# Redesigning a nanobody against a Halobacterium polyketide cyclase / dehydrase and lipid transport protein

The target sequence, possibly one domain of the protein: MRDVERTRRVRGTPAEVLRLLSPTTVVDWEGSFDVFDVDADGDDTVVTAGGTGVKLRLRFVELDDGYRYEQVGGGGPFEEMTTRLRVTAEDEGARVTAASSVAFGSPVPFADRVAAWKRGGELDRLLDRIDAET

The starting nanobody, numbered sequentially along its chain: QVQLVETGGGLVQPGGSLRLSCTASGFTFSDNIMTWYRQAPGKQRELVAVISPDGGRTNYTDSVRGRFTISRDNTKNMVYLQMNSLKPEDTAVYYCNVFMSQSWGQGTQVTVSS

A model of the two together, with the target as the first chain:
């Protein structure tokens, strides 16, 4: 299990940033997978996405200041992945923090490190895009 | 459709060198972590080397560190594995892939024998 965190100051207010964000935009802006389907699961949203022969399902919980989401079901790129995306006020703009915990689950000694590379890149792309859109 | 074509394998003596090549298509190559795996007879496929999308970061399994070098050319959608100081235990079918992909090419056989 490895933790990955990225943070970014953006010019938009928290409300402006939160209006840009949805389960679909988060997955799209992370940049690894194409969204295939979006389903309701009670108050939660389940996104099905895929690419490069990998299928991914993510359960999103909407929070007052962002999202918490996790990989669910089998067959995803990680054994475990949970992310907390938080948008807070900072000066006249906002600070966006994405904190993720990942496990690849392979017995290969460096595989969790590579999973952390992948997740870090995804979070960087997400935050870069939020910055560009504000 | 992900397609992967590995070439450059062959028979070499211990201490020899080979350079493997992989042509990739069906996905945005420059956005993806690329890998080399190998599978020896009777063993599970194992991750050997990885390279970041821009080529600036690499990593290797311990048994090949210092002997193998992964590289990529994003203008040609190619990934390479330079294998030096080859040992009999490096004998395997070598596969390239996108990290975590379940689509596999046919691989290229590397045999290290006296």
């Amino acid at each position: 299990m490895r933790d990955v965190e990225r943070t970014r100051r953006v010019r938009g207010t928290p409300a402006e940033v939160l209006r840009l964000l949805s389960p679909t935009t988060v997955v799209d802006w992370e940049g690894s997978f194409d969204v295939f389907d979006v389903d309701a699961d009670g108050d939660d949203t389940v996104v099905t996405a895929g690419g490069t022969g990998v299928k991914l399902r993510l359960r999103f919980v909407e929070l007052d200041d962002g999202y918490r989401y996790e990989q669910v079901g089998g067959g995803g790129p990680f054994e475990e992945m949970t992310t907390r995306l938080r948008v807070t006020a900072e000066d006249e703009g906002a600070r966006v923090t994405a904190a993720s915990s990942v496990a690849f689950g392979s017995p290969v000694p460096f595989a969790d490190r590579v999973a952390a590379w992948k997740r870090g890149g995804e979070l960087d792309r997400l935050l870069d895009r939020i910055d560009a859109e504000t | 459709q992900v397609q992967l074509v590995e070439t450059g394998g062959g028979l070499v003596q211990p201490g020899g060198s080979l350079r493997l090549s992989c042509t990739a298509s069906g996905f945005t190559f420059s956005d993806n972590i690329m890998t080399w795996y190998r599978q020896a007879p009777g063993k599970q496929r194992e991750l050997v080397a990885v390279i970041s999308p821009d080529g600036g970061r690499t990593n290797y399994t311990d048994s090949v560190r210092g002997r193998f070098t992964i590289s990529r050319d994003n203008t040609k959608n190619m990934v390479y594995l330079q294998m030096n100081s080859l040992k009999p235990e490096d004998t395997a079918v070598y596969y390239c892939n996108v990290f975590m992909s379940q689509s596999w090419g046919q691989g290229t056989q590397v045999t290290v024998s006296s």

All structures and binding outcomes here are computed predictions, not measurements.

## N59Y and Q102N

The binder's N59, in CDR2, rests against the target's F110 and W117, while Q102, in CDR3, only grazes the target's G53 and G75. Enlarging the first to tyrosine and shortening the second to asparagine is predicted to diminish binding. The variant has no reliable pose, so contacts cannot explain the loss. The starting design remains the incumbent.

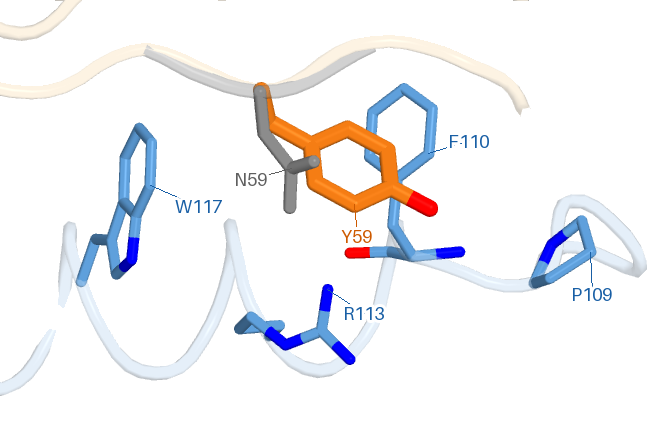
N59Y overlaid on the earlier pose, with the old side chain gray, the new one orange, and target residues P109, F110, R113 and W117 blue. Only one of the repeated predictions is pictured each time, with dashes for its possible hydrogen bonds; a bond that most other predictions lack is treated as absent in the text.

## G56S, N59I and M100P

In CDR2, G56 makes no lasting contact and N59 lies on the target's F110 and W117. In CDR3, M100 reaches the target's P77, F78, F104, A115 and K118. With serine, isoleucine and proline in their places, computed binding goes up, and all three replacements enter the incumbent.

S56 still has no steady partner. I59 adds the target's R113 to its contacts, P100 keeps P77, F104 and K118, and the binder's S52 now meets W117. Isoleucine may suit the aromatic surface better than a polar amide, and proline may stiffen CDR3, but their contributions cannot be separated.

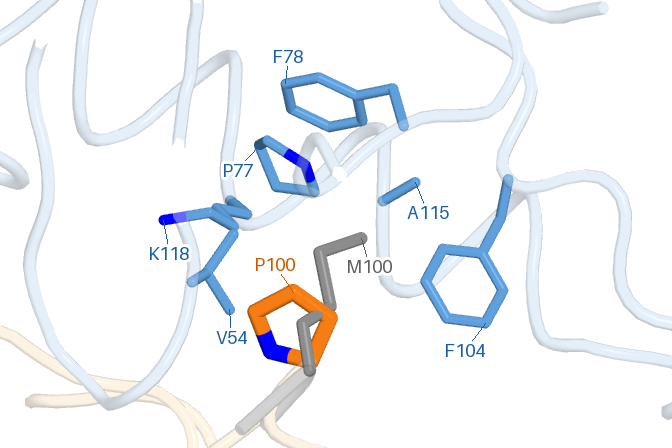
M100P beside the target's V54, P77, F78, F104, A115 and K118.

## S52N and S101I

The binder's S52 sits against the target's W117, and S101 in CDR3 brushes the target's T52 and V54. When both serines grow, the modelled interface deteriorates sharply and no dependable pose emerges. Branched, nonpolar isoleucine might disturb CDR3, though either replacement could be responsible.

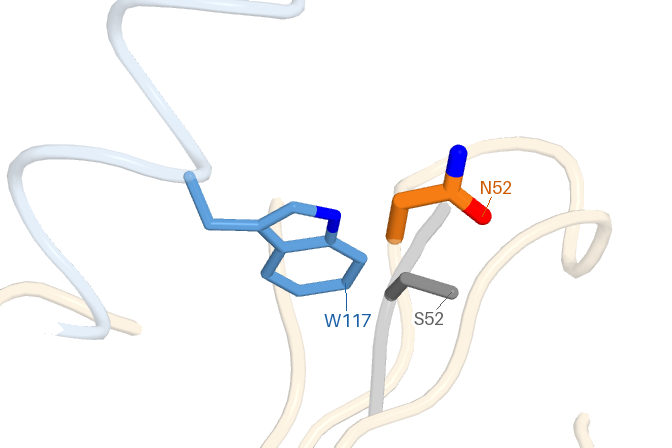
S52N beside the target's W117.

## I59Y and Q102N

The incumbent's I59 covers the target's F110, R113 and W117, while Q102 has no steady partner. Computed binding goes down steeply with tyrosine and asparagine there, and the placement becomes uncertain. This pairing has now fared poorly on two backgrounds, which still does not show which member is costly.

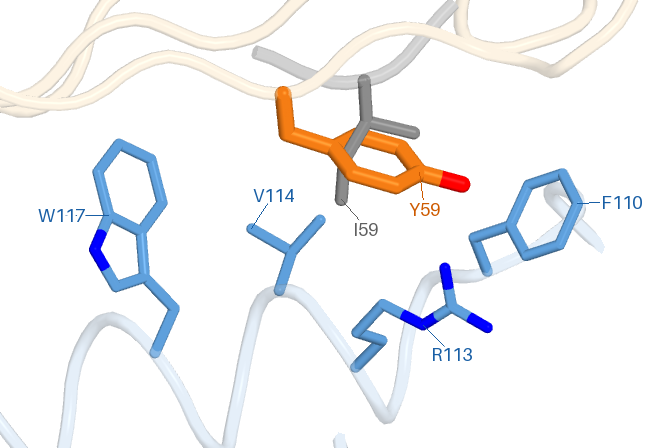
I59Y with the target's F110, R113, V114 and W117.

## F99V and Q102N

F99, in CDR3, lays its ring against the target's F104 and the helical residues V114, A115 and K118. Valine here, with asparagine at the binder's noncontacting Q102, is predicted to diminish binding greatly. No convincing pose remains. Valine probably cannot fill the ring's space, although Q102N also accompanied the earlier losses with Y59.

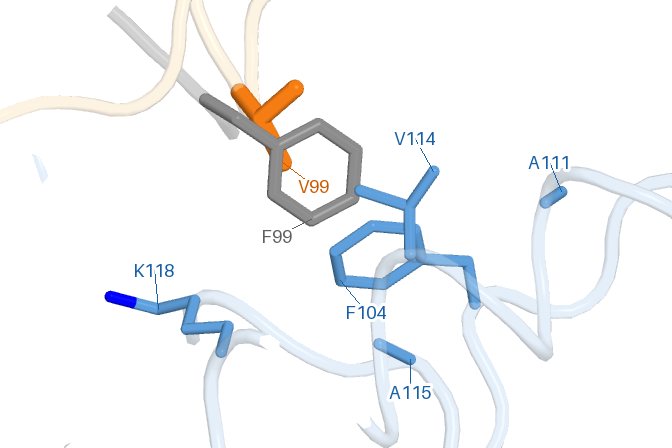
F99V among the target's F104, A111, V114, A115 and K118.

## T58L, F99Y and S101W

The binder's T58, in CDR2, skims the target's W117, F99 sits between the target's F104 and helix, and S101 grazes the target's T52 and V54. All three become larger. The modelled interface deteriorates badly, leaving no trustworthy pose. Tyrosine's hydroxyl may be hard to bury, or tryptophan may crowd CDR3.

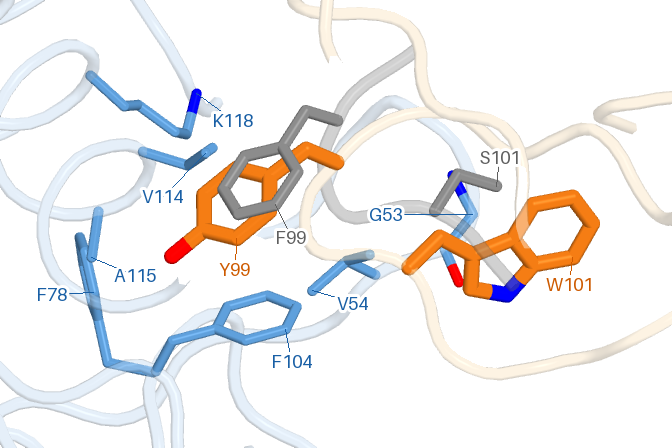
F99Y and S101W near the target's G53, V54, F78, F104, V114, A115 and K118.

## D31E, I33V and I59Y

In CDR1, D31 lightly touches the target's G31 and R125, and I33 leans on the target's V114, W117 and K118. Their conservative replacements come with tyrosine at I59, on the other side of W117. Computed binding goes far down, with no clear pose to inspect. Trimming I33 could loosen its nonpolar fit, but that effect is not isolated.

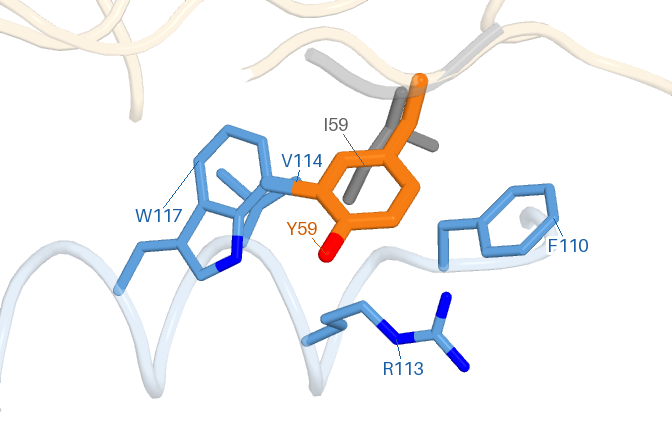
I59Y alongside the target's F110, R113, V114 and W117.

## D31R, S52Y and R57S

This variant reverses the charge of D31, which lies near the target's R125. It also enlarges S52 and shortens R57, two CDR2 residues resting on the target's W117. The combination is predicted to diminish binding, and its pose is unresolved. Charge repulsion near R125 and disturbed packing around W117 are both plausible.

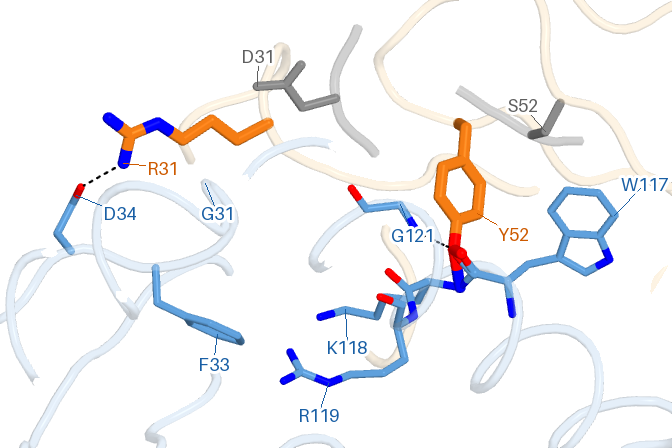
S52Y and D31R with the target's G31, F33, D34, W117, K118, R119 and G121.

## D31N, S52N and I59N

Asparagine replaces D31, at the fringe near the target's G31 and R125, along with S52 and I59, which both contact the target's W117. Computed binding stays about level, and the incumbent is kept.

N31 hydrogen-bonds to the backbone of the target's G31, packs against R125 and bonds to it through its own backbone. Meanwhile, N52 only grazes W117, and N59 keeps W117 but loses F110 and R113. Polar gains may offset the lost packing. Since N52 is tolerated here, S101I becomes the likelier cause of their earlier joint loss.

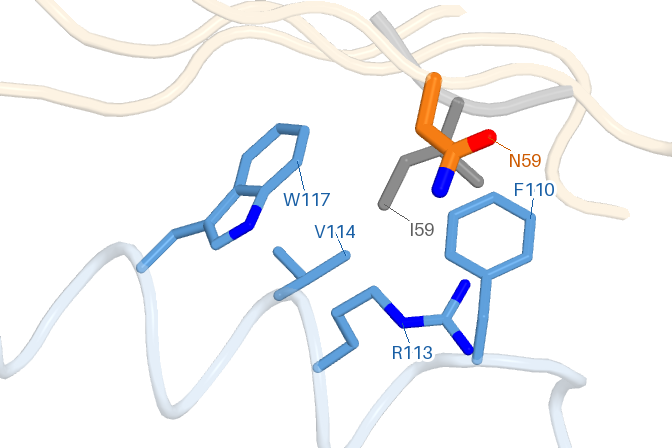
I59N facing the target's F110, R113, V114 and W117.

## I33M, I51K and P100V

The binder's I33 contacts the target's V114, W117 and K118, I51 in CDR2 brushes W117, and P100 meets the target's P77, F104 and K118. With methionine, lysine and valine substituted, the modelled interface deteriorates severely and yields no credible pose. This CDR2 isoleucine usually points into a nanobody's core, so a charge there might unsettle the loop.

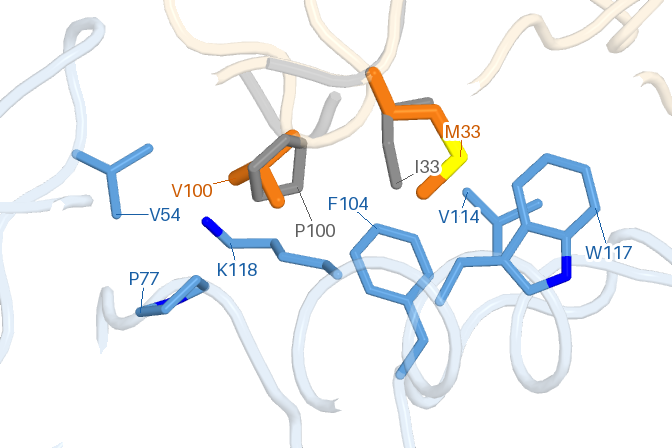
I33M and P100V overlaid on the earlier pose, with the target's V54, P77, F104, V114, W117 and K118.

## I51L, S52T and F99L

The binder's I51 and S52 border the target's W117, and F99 spans the target's F104, V114, A115 and K118. Each replacement preserves the general chemistry. Computed binding goes down heavily, and the binder finds no settled position. Leucine may be a poor substitute for a flat ring, although the CDR2 changes could matter too.

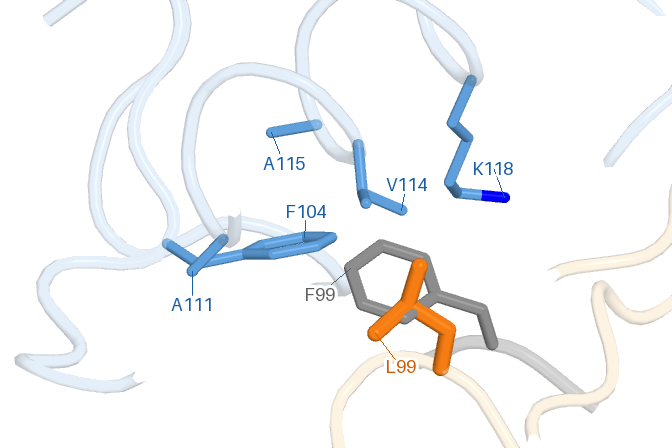
F99L amid the target's F104, A111, V114, A115 and K118.

## I33W, S52W and F99Y

Tryptophans replace I33 and S52, both in contact with the target's W117, and tyrosine replaces F99 beside the target's F104. Together they are predicted to diminish binding drastically. With no firm pose, crowding is only an inference, but two large rings would need considerable room beside W117.

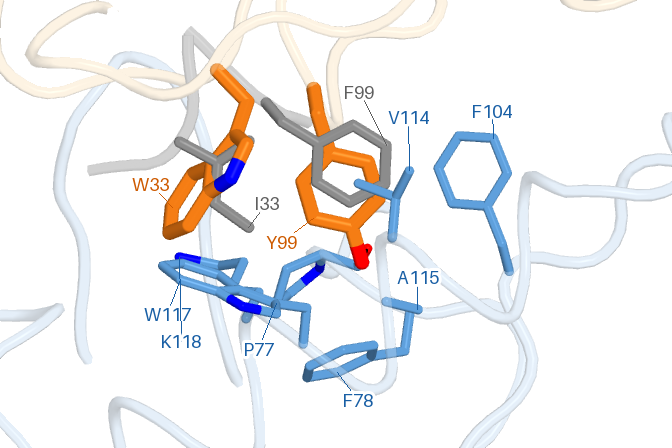
F99Y and I33W with the target's P77, F78, F104, V114, A115, W117 and K118.

## I33V and F99Y

The binder's I33 and F99 both touch the target's V114 and K118. One loses a methyl group and the other gains a hydroxyl. The modelled interface deteriorates greatly, and the pose is no longer well defined. Such a loss from small changes suggests that at least one position needs a close fit against the helix.

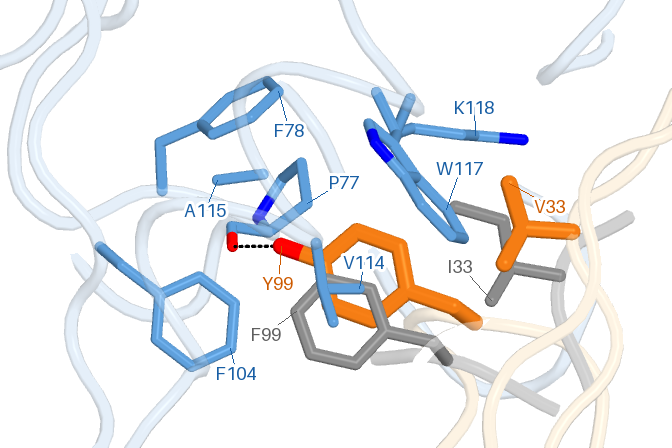
F99Y and I33V near the target's P77, F78, F104, V114, A115, W117 and K118.

## D31E and P100E

Glutamate replaces both D31, which grazes the target's G31 and R125, and P100, which lies against the target's P77, F104 and K118. Computed binding goes down sharply, without a reliable pose. K118 might offer a salt bridge, but losing proline's rigidity and placing a charge beside nonpolar residues may cost more.

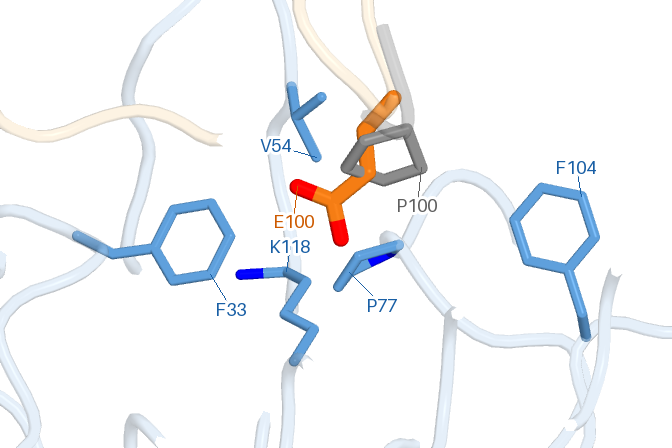
P100E beside the target's F33, V54, P77, F104 and K118.

## I33Y, T58S and F99Y

Tyrosines take over from I33 and F99 along the target's V114 and K118, and serine replaces T58 at the edge of the target's W117. This is predicted to diminish binding substantially, and the placement is uncertain. F99Y has now accompanied large losses with varied partners, suggesting that its hydroxyl suits this patch poorly.

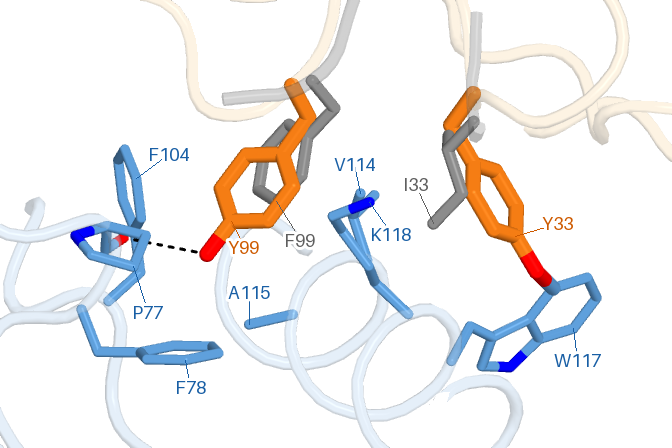
F99Y and I33Y against the target's P77, F78, F104, V114, A115, W117 and K118.

## T58L, I59V and F99W

The binder's T58 skims the target's W117, I59 covers the target's F110, R113 and W117, and F99 adjoins the target's F104. With leucine, valine and tryptophan there, the modelled interface deteriorates. No dependable pose shows why, but aromatic character alone may not be enough at binder position 99.

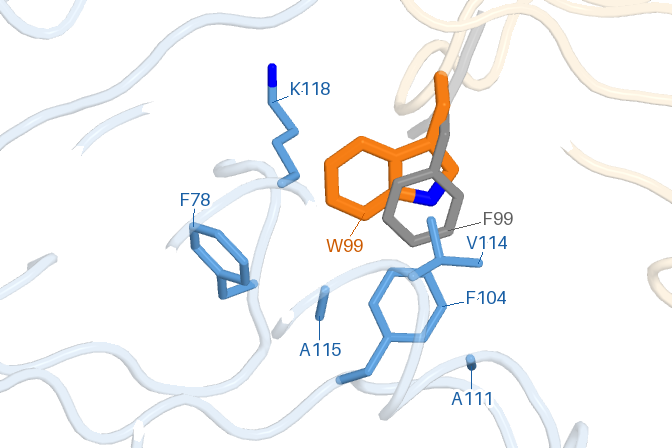
F99W among the target's F78, F104, A111, V114, A115 and K118.

## D31T and I59Y

Threonine removes the charge of D31, which brushes the target's G31 and R125, and tyrosine replaces I59 over the target's F110, R113 and W117. Computed binding goes up strongly, and both replacements join the incumbent.

The pose shifts. T31 has no steady contact, while Y59 lies against R113 and W117. In the binder's framework, Y37 now packs against the target's P109 and hydrogen-bonds to its backbone, and L47 gains the target's V114. The binder's V2 and F27 leave the target's T52, and I33 loses V114.

Tyrosine's ring plausibly suits the flat faces of arginine and tryptophan. Yet Y59 also appeared in losing variants with Q102N or with D31E and I33V, so its value seems to depend on its companions. The gain belongs to the pair and may come largely from the new pose.

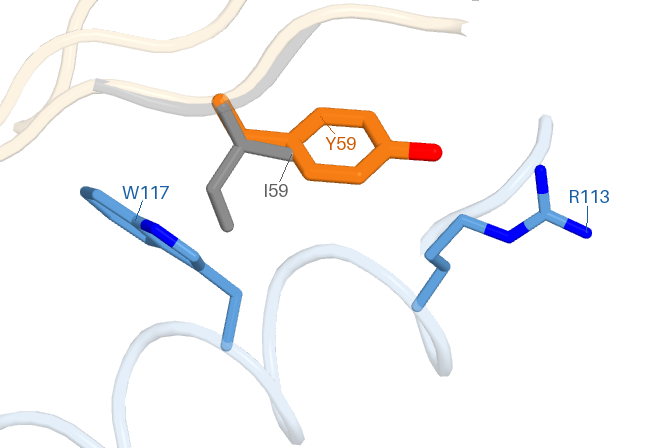
I59Y with the target's R113 and W117, the old binder overlaid on the new pose.

## R57K and F99L

The incumbent's R57 rests on the target's W117 and G121 and hydrogen-bonds to the backbone of W117, while lying near the like-charged target R6. F99 now contacts the target's F104, A111 and V114. Lysine and leucine are predicted to diminish binding steeply, and no convincing pose survives. Lysine keeps the possible repulsion but lacks arginine's flat bonding group, and leucine gives up the ring. Either could explain the loss.

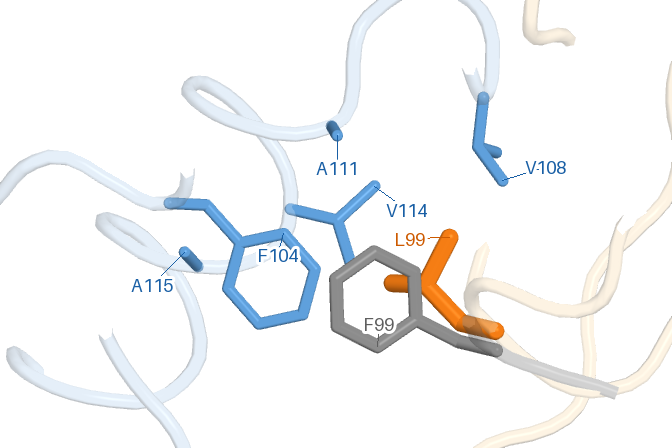
F99L overlaid on the earlier pose, with the target's F104, V108, A111, V114 and A115.

## What the predictions favor

The best design carries D31T, G56S, N59Y and M100P: QVQLVETGGGLVQPGGSLRLSCTASGFTFSTNIMTWYRQAPGKQRELVAVISPDGSRTYYTDSVRGRFTISRDNTKNMVYLQMNSLKPEDTAVYYCNVFPSQSWGQGTQVTVSS

Its computed binding is far above that of the start, although the modelled interface is only moderately certain.

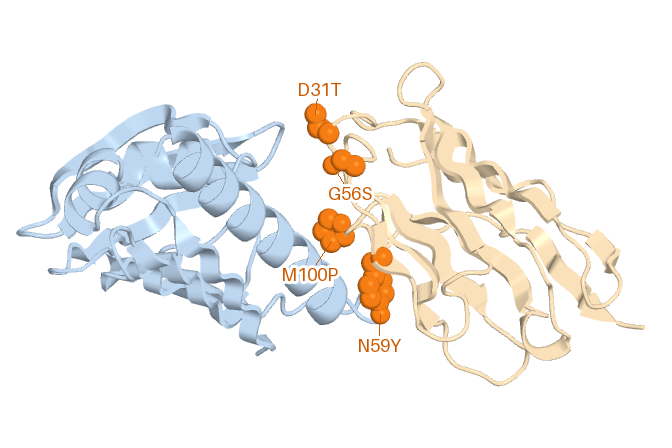
The final complex, with the target pale blue, the binder pale orange and the side chains that differ from the start as orange spheres.

The predictions favor a binder that covers the target's helix around V114 and W117 and the neighboring F104 to F110 loop. Around W117, that means medium-sized nonpolar side chains at I33 and V50, arginine at 57 to pack and bond to the backbone, and tyrosine at 59, paired with neutral T31.

Along the loop, the preferred arrangement has phenylalanine at binder position 99 and proline at 100 against the target's F104, with Q102 on P107. The framework matters too, with Y37 offering a ring and a hydrogen bond to the target's P109, and E46 and L47 meeting F110.

The changes to avoid are replacements of I33, F99 or P100, bulky residues at 52 or 101, and Q102N. Every variant containing one lost predicted binding, but each also carried other replacements, so these are warnings from combinations and do not establish the effect of any single change.